The target was a gamma-glutamylcyclotransferase from Cytophagales, or possibly one domain of that protein. The site in question was a surface of loops and adjoining helices, and the binder was a nanobody of 122 residues.

Target sequence: MKKQANYLFVYGTLMRGFNNPFAATLRKHSSFAGLGHFTGELYRISWYPGALYLPKSTTSVHGEVYKLIHFETLIEQLDLYEEIDSNEAQSLYIRREVPVMTERQEVISCWTYLYNQPVLAADLIPSGRFTA

Starting nanobody: QVQLVESGGGVVQAGGSLRLSCAASGSDYRIRPAAWYRQAPGNVRRLVAAIFVRFNFVNYEDSVRGRFTISRDNAENTVSLQMNSLKPEDTAIYYCNVLLRNRITKPYLDSWGQGTQVTVSS

Structure prediction before any mutation:
Amino acid sequence: MKKQANYLFVYGTLMRGFNNPFAATLRKHSSFAGLGHFTGELYRISWYPGALYLPKSTTSVHGEVYKLIHFETLIEQLDLYEEIDSNEAQSLYIRREVPVMTERQEVISCWTYLYNQPVLAADLIPSGRFTA
Amino acid sequence: QVQLVESGGGVVQAGGSLRLSCAASGSDYRIRPAAWYRQAPGNVRRLVAAIFVRFNFVNYEDSVRGRFTISRDNAENTVSLQMNSLKPEDTAIYYCNVLLRNRITKPYLDSWGQGTQVTVSS
């Protein structure tokens, strides 16, 4: 059984400064490990964003890294999915590991939720940083 | 093709309660992320409450936190907004916004209700 530390990268409404109940749950079951970014593009989908992992992009998605204390319990809640989708590949988001560059210039493999539907170029957030 | 049916608006005195409902027509559509927005006269439409199932995420505008509760009913394909301790400042047209998934054809559809008036008298 795997016992190593697991990290989560969040770039949307789970970040600090957003008032939501699940962000409190996240923080109860994790510790803030710093800021970071991965190579990709960030889009404003609606009141929520979506990111693409694009390892050859010149742009980055910026966010927060959390070290998960109770990975299986927390990730199960994060992955909660309505059974009307029988195929994860058709979901709105998919969970993947991506290499995140931290402000301390370390690369940490982090879980993150990547957007899994078409995007519109006009919805690109050029800064790669989501704000309310 | 698909229709959103909003209900539950009306006139209520301050301190009262209302429950807004937004239901998607058609057995082939499922509500995914859903939100309620409101627009007071002379103002822009603003997010009031949102629910996002995959992340078990619920978010509220600060002015309604503790008074409003958004919920979703998968069996009825409905999203609701329970509004308690209503204030005159809550007077607005309320719109539901949902992302619908067609289970057969598979595209997502961003859809808005027609708006329902909520008036809170002092």

On the target, the site included the loop residues N19, N20, I45 to Y48, E83, D85, L92 and Q117, and the helical residues P21, F22, L80, Y81 and Q90. Residues are numbered sequentially along each chain, without an antibody numbering scheme. Every structure and binding outcome here came from computation, and none from experiment.

Each trial modified the working design, meaning the best sequence up to that point. At first this was the starting nanobody, which could not be placed reliably on the target.

## Trial 1: I51V/F52W/Y108N

These replacements shortened I51 and enlarged F52 in the binder's CDR2, and exchanged the CDR3 aromatic Y108 for a small amide. None of the old residues had dependable contacts. For binding, the combination was predicted to be detrimental. The variant's placement was also uncertain, so contacts could not explain the decline, and it was dropped.

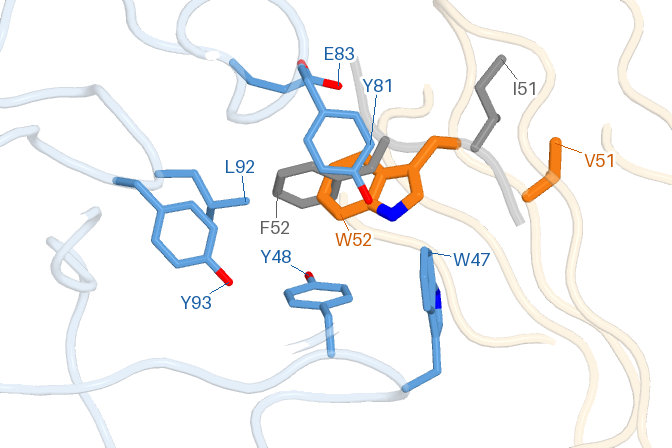
F52W and I51V near target W47, Y48, Y81 and E83, with old side chains gray, new ones orange and target residues blue. Dashes in these pictures mark polar contacts in a single prediction; the text counts only contacts that most of the models share.

## Trial 2: Y108H

Binder Y108, still without known partners, was replaced by histidine alone. This variant was expected to bind more weakly than the working design. No trustworthy complex emerged. Histidine, like the earlier asparagine, is smaller and more polar than tyrosine, so a loss of hydrophobic surface was a possible reason. Y108 stayed.

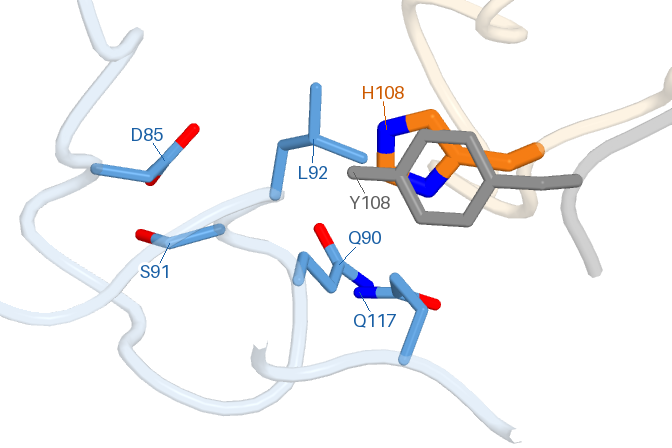
Y108H with target D85, Q90, L92 and Q117.

## Trial 3: F55Q

In the binder's CDR2, F55 had no established contacts, and its ring gave way to a flexible polar side chain. The prediction came out about level with the working design, which was retained. With neither version docked convincingly, the tie said little about what this position needed.

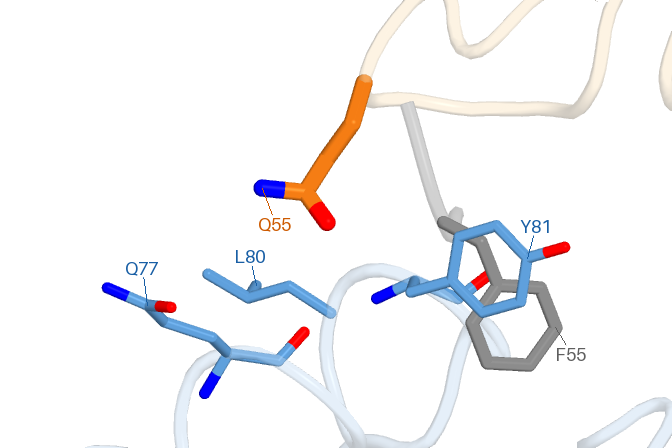
F55Q near target Q77, L80 and Y81, with the old binder laid onto the new pose.

## Trial 4: N56D

The neighboring N56, likewise without assigned partners, became aspartate, adding a negative charge with little change in shape. In the model, this made the binder neither tighter nor looser. The binding arrangement remained unresolved, and the replacement was not adopted.

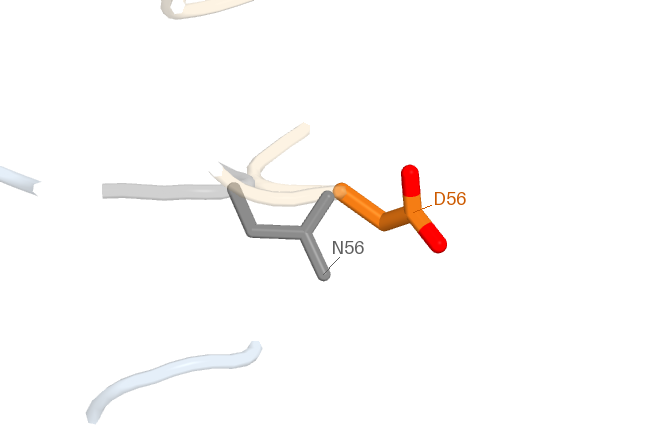
N56D, with the old binder laid onto the new pose and no target residue close enough to draw.

## Trial 5: I51F/V58S/N59D

This trial gave the binder's CDR2 a ring at 51, a small hydroxyl side chain at 58 and an acid at 59. What the original residues touched was unknown. Computed binding placed the variant below the working design. It too lacked a credible position on the target, leaving no structural explanation and no way to divide the blame. It was discarded.

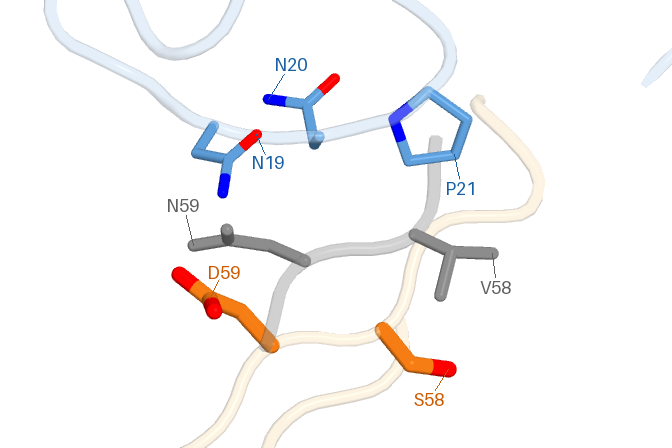
N59D and V58S with target N19, N20 and P21.

## Trial 6: P33K/K106R/Y108W

Binder P33 in CDR1 became lysine, while in CDR3, K106 became arginine and Y108 became tryptophan. None of the three had defined contacts beforehand. The binder was now predicted to bind far more readily, and this variant became the working design.

The complex could at last be modelled with confidence. K33 lay against target W47 and Y48. R106 formed a salt bridge with target D85 and rested against Q90. W108 covered target E83, L92 and Q117 and hydrogen-bonded to the backbone of Q90.

Lysine's long carbon chain can lie along aromatic rings, arginine pairs well with carboxylates, and tryptophan combines a broad face with a hydrogen-bond donor. Each plausibly helped, but their contributions were not separated.

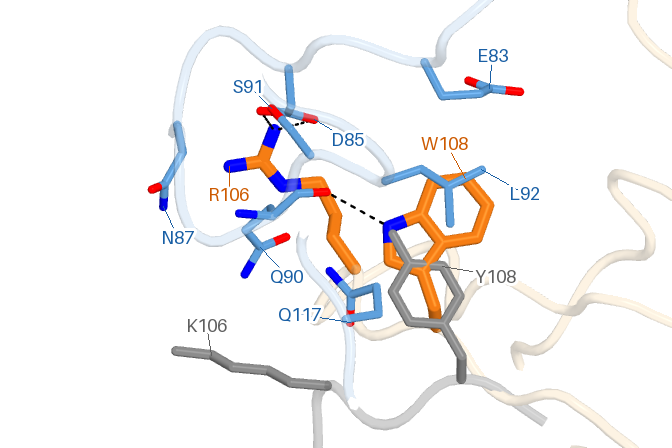
Y108W and K106R with target E83, D85, Q90, L92 and Q117.

## Trial 7: D110L

D110, in the binder's CDR3, only grazed target I45 and was replaced by leucine. The computed effect on binding was beneficial, and D110L was carried forward. L110 made fuller contact with I45. An isoleucine side chain offers a carboxylate neither a countercharge nor a hydrogen bond, so supplying a nonpolar partner probably accounted for the gain.

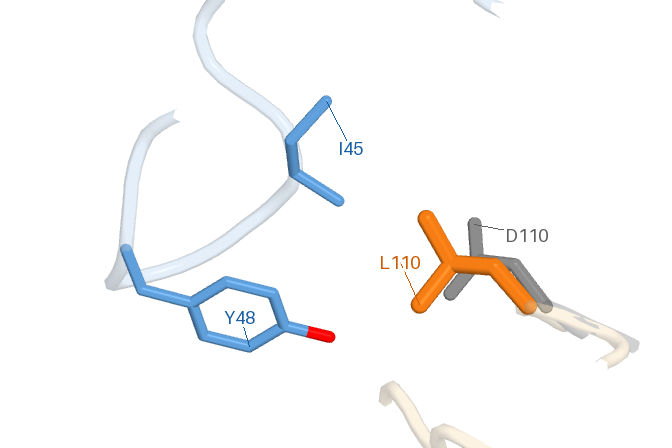
D110L with target I45 and Y48.

## Trial 8: V58T

Binder V58 in CDR2 had no persistent contact with the target. Threonine kept its branched shape while introducing a hydroxyl. The variant was expected to bind about as tightly as the working design. T58 did not engage the target either, which likely explained the indifference. V58 was kept.

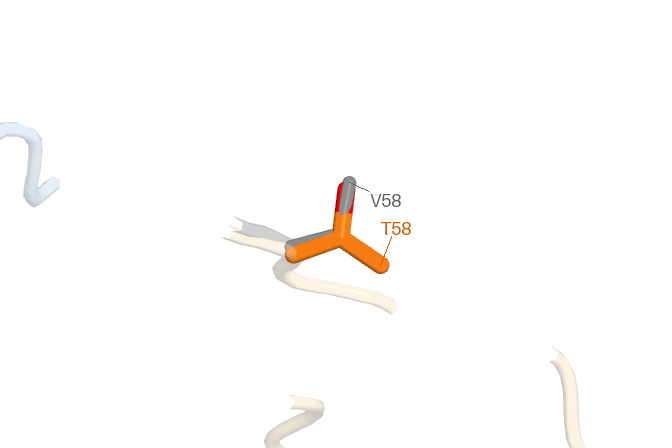
V58T, with no target residue near enough to be shown.

## Trial 9: K33I

Binder K33, lying against target W47 and Y48, was exchanged for the shorter, branched isoleucine. In the prediction, the variant came out far behind the working design and was set aside.

I33 still touched both rings, but contacts disappeared elsewhere. The binder's A34 backbone lost its hydrogen bond to target W47, binder F52 lost contact with target E83, and binder N59 lost its bond to the backbone of target N19. Branching close to the main chain may have shifted how the nanobody sat, and losing a positive charge beside aromatic rings may also have mattered.

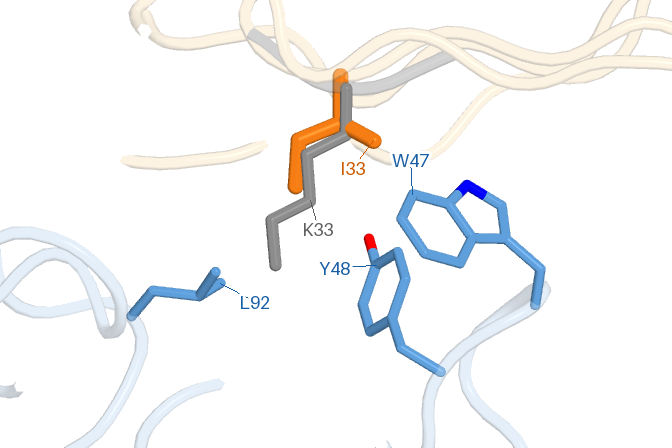
K33I with target W47, Y48 and L92.

## Trial 10: A35Y/A50D/N59S

Binder A35 in CDR1 brushed target W47, and A50 in CDR2 sat against it. N59, also in CDR2, touched target N19 and hydrogen-bonded to it, including through the target's backbone. Changing them to tyrosine, aspartate and serine likely made a far looser binder, according to the model.

The variant could no longer be positioned reliably and was rejected. Tyrosine might have crowded W47, aspartate might have buried a charge against it, and serine might have fallen short of N19. Any of these could have contributed.

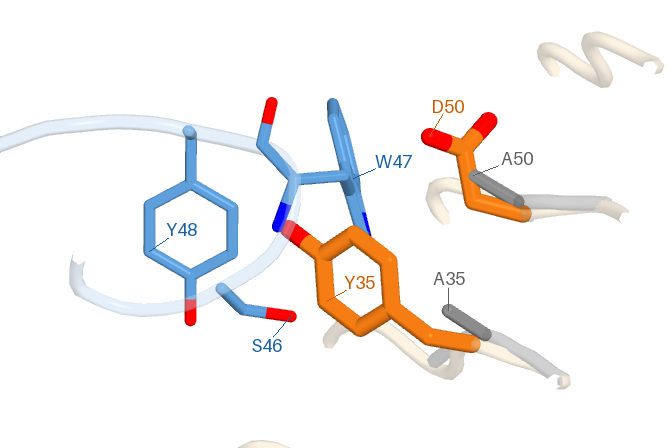
A35Y and A50D near target S46, W47 and Y48, with the variant laid onto the earlier design's pose.

## Trial 11: R32Y/F52Y/R54F

Binder R32 in CDR1 and R54 in CDR2 formed salt bridges with target E83, while F52 contacted target W47, Y81 and E83. Both arginines became aromatic, and F52 gained a hydroxyl. Predicted binding placed this variant far below the working design, which stood.

Y32 merely leaned on E83, F54 had no lasting partner, and Y52 retained W47 and Y81 but lost E83. Hydrogen bonds from binder N59 to the target N19 backbone and from binder R106 to target Q90 also vanished. Removing the countercharges around E83 was a likely cause, although F52Y could not be excluded.

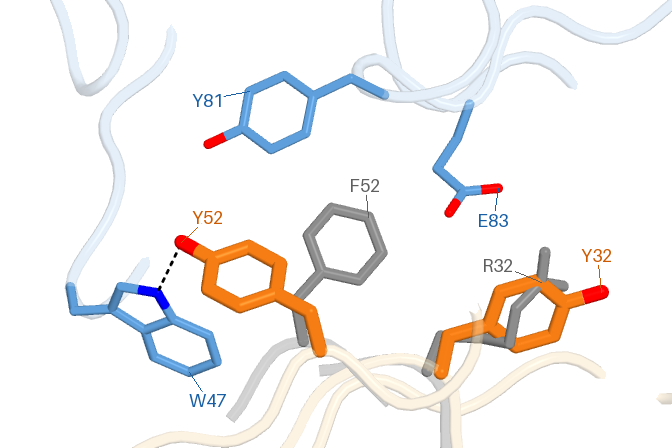
F52Y and R32Y with target W47, Y81 and E83.

## Trial 12: F52D

Binder F52, whose ring reached target W47, Y81 and E83, was changed on its own to aspartate. The resulting binder was predicted to bind more readily and became the working design.

D52 contacted only W47, but binder R54 now lay against target E83 in addition to forming its salt bridge. Removing the ring may have let that arginine settle closer, and the new acid may have helped orient it. The contacts did not fully explain why an acid was favored so near E83.

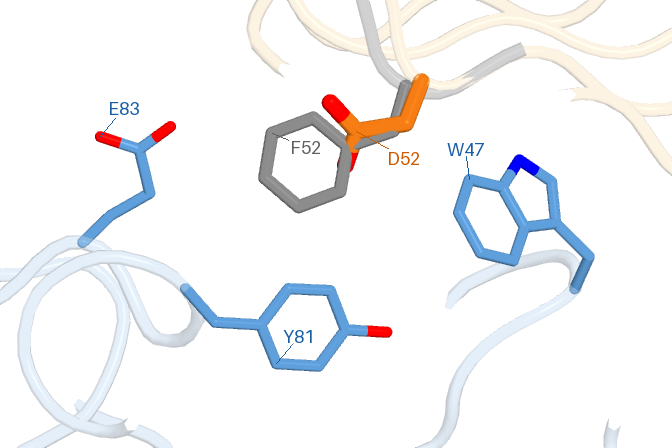
F52D with target W47, Y81 and E83.

## Trial 13: R54Y/N97G/W108F

Binder R54 paired with target E83. In CDR3, N97 hydrogen-bonded to target S46, and W108 spanned target E83, L92 and Q117 while bonding to the Q90 backbone. Replacing them with tyrosine, glycine and phenylalanine was predicted to be severely detrimental, and none was kept.

Y54 and G97 made no consistent contacts. F108 preserved the packing but, lacking tryptophan's ring NH, lost the hydrogen bond. Binder A34, D52 and F57 all lost interactions with target W47, although F57 picked up target F22. The missing polar contacts probably loosened the wider interface, with no single replacement clearly responsible.

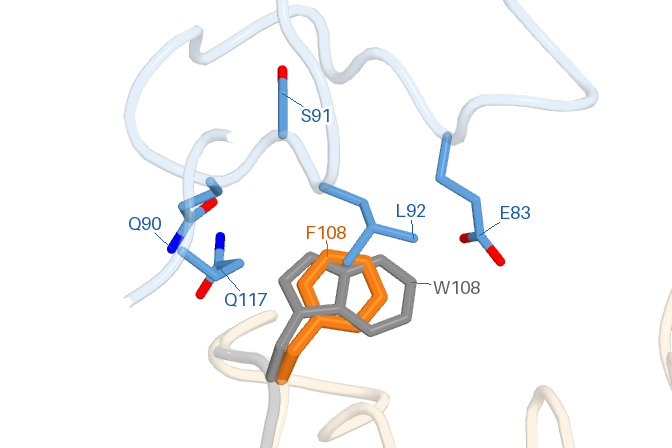
W108F with target E83, Q90, L92 and Q117.

## Trial 14: A35T/D52S/F55D

Binder A35 lightly touched target S46 and W47, D52 contacted W47, and F55 nestled against target F22, L80 and Y81. With threonine, serine and aspartate in their places, the variant was expected to bind far more weakly than the working design.

No dependable binding arrangement remained, and the variant was dropped. Putting a charge against the hydrophobic patch was one plausible cause, but the other replacements could also have done harm. F55Q had been roughly neutral earlier, though in a binder with no settled interface to lose.

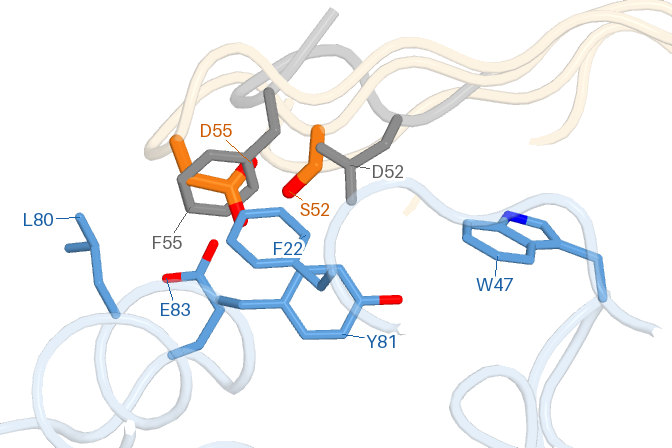
F55D and D52S with target F22, W47, L80, Y81 and E83.

## Trial 15: A34V/A35S/R54S

The backbone of binder A34 hydrogen-bonded to target W47, A35 skimmed S46 and W47, and R54 lay against E83 in a salt bridge. They became valine, serine and serine. The computed result fell far behind the working design, which was unchanged.

S35 hydrogen-bonded to target S46 and S54 to E83, but the salt bridge was gone, and V34 kept only a glancing contact with W47. The new bonds apparently did not compensate for the lost charge pairing and backbone bond.

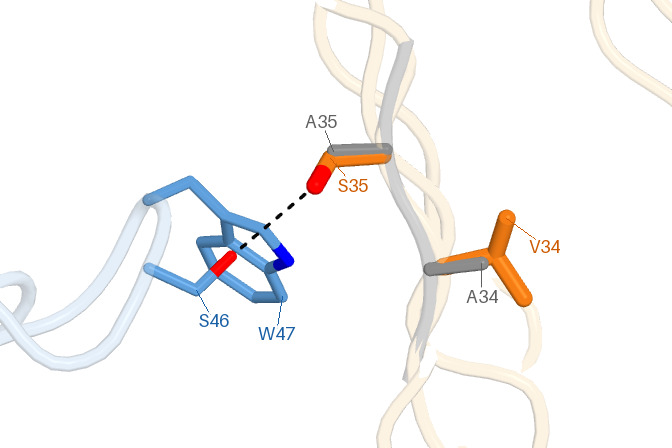
A35S and A34V with target S46 and W47.

## What the predictions favored

The best design overall came from trial 12 and carried P33K/F52D/K106R/Y108W/D110L. It had a confidently modelled interface and was predicted to bind far better than the starting nanobody.

Final nanobody: QVQLVESGGGVVQAGGSLRLSCAASGSDYRIRKAAWYRQAPGNVRRLVAAIDVRFNFVNYEDSVRGRFTISRDNAENTVSLQMNSLKPEDTAIYYCNVLLRNRITRPWLLSWGQGTQVTVSS

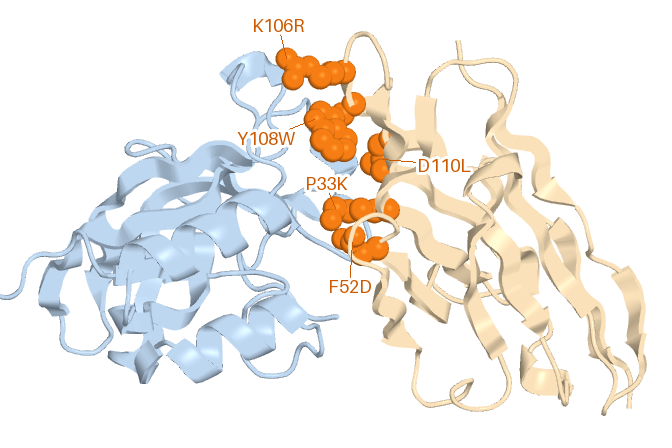
The whole final complex, with the target pale blue, the binder pale orange and side chains that differ from the start as orange spheres.

Target W47 was the hub, surrounded by binder K33, A50, D52, F57 and framework L47, with hydrogen bonds from the A34 backbone and framework Y37. Here the predictions favored lysine over isoleucine at 33 and aspartate over phenylalanine at 52. Changing the alanines at 34, 35 or 50 fared poorly, though only combinations were tried.

The target's acids were matched by binder arginines, with R32 and R54 at E83 and R101 and R106 at D85. Its nonpolar surfaces were met by binder F55 at F22, L80 and Y81, by L99 and W108 at L92, and by L110 at I45. Binder N59 and N97 supplied hydrogen bonds to target N19 and S46, as W108 did to Q90.

The predictions thus favored positive charge facing E83 and D85, a large ring with a hydrogen-bond donor at binder position 108, and a nonpolar side chain at 110. They argued against stripping arginines from around E83, placing acids at 55 or 110, or disturbing the backbone bond to W47.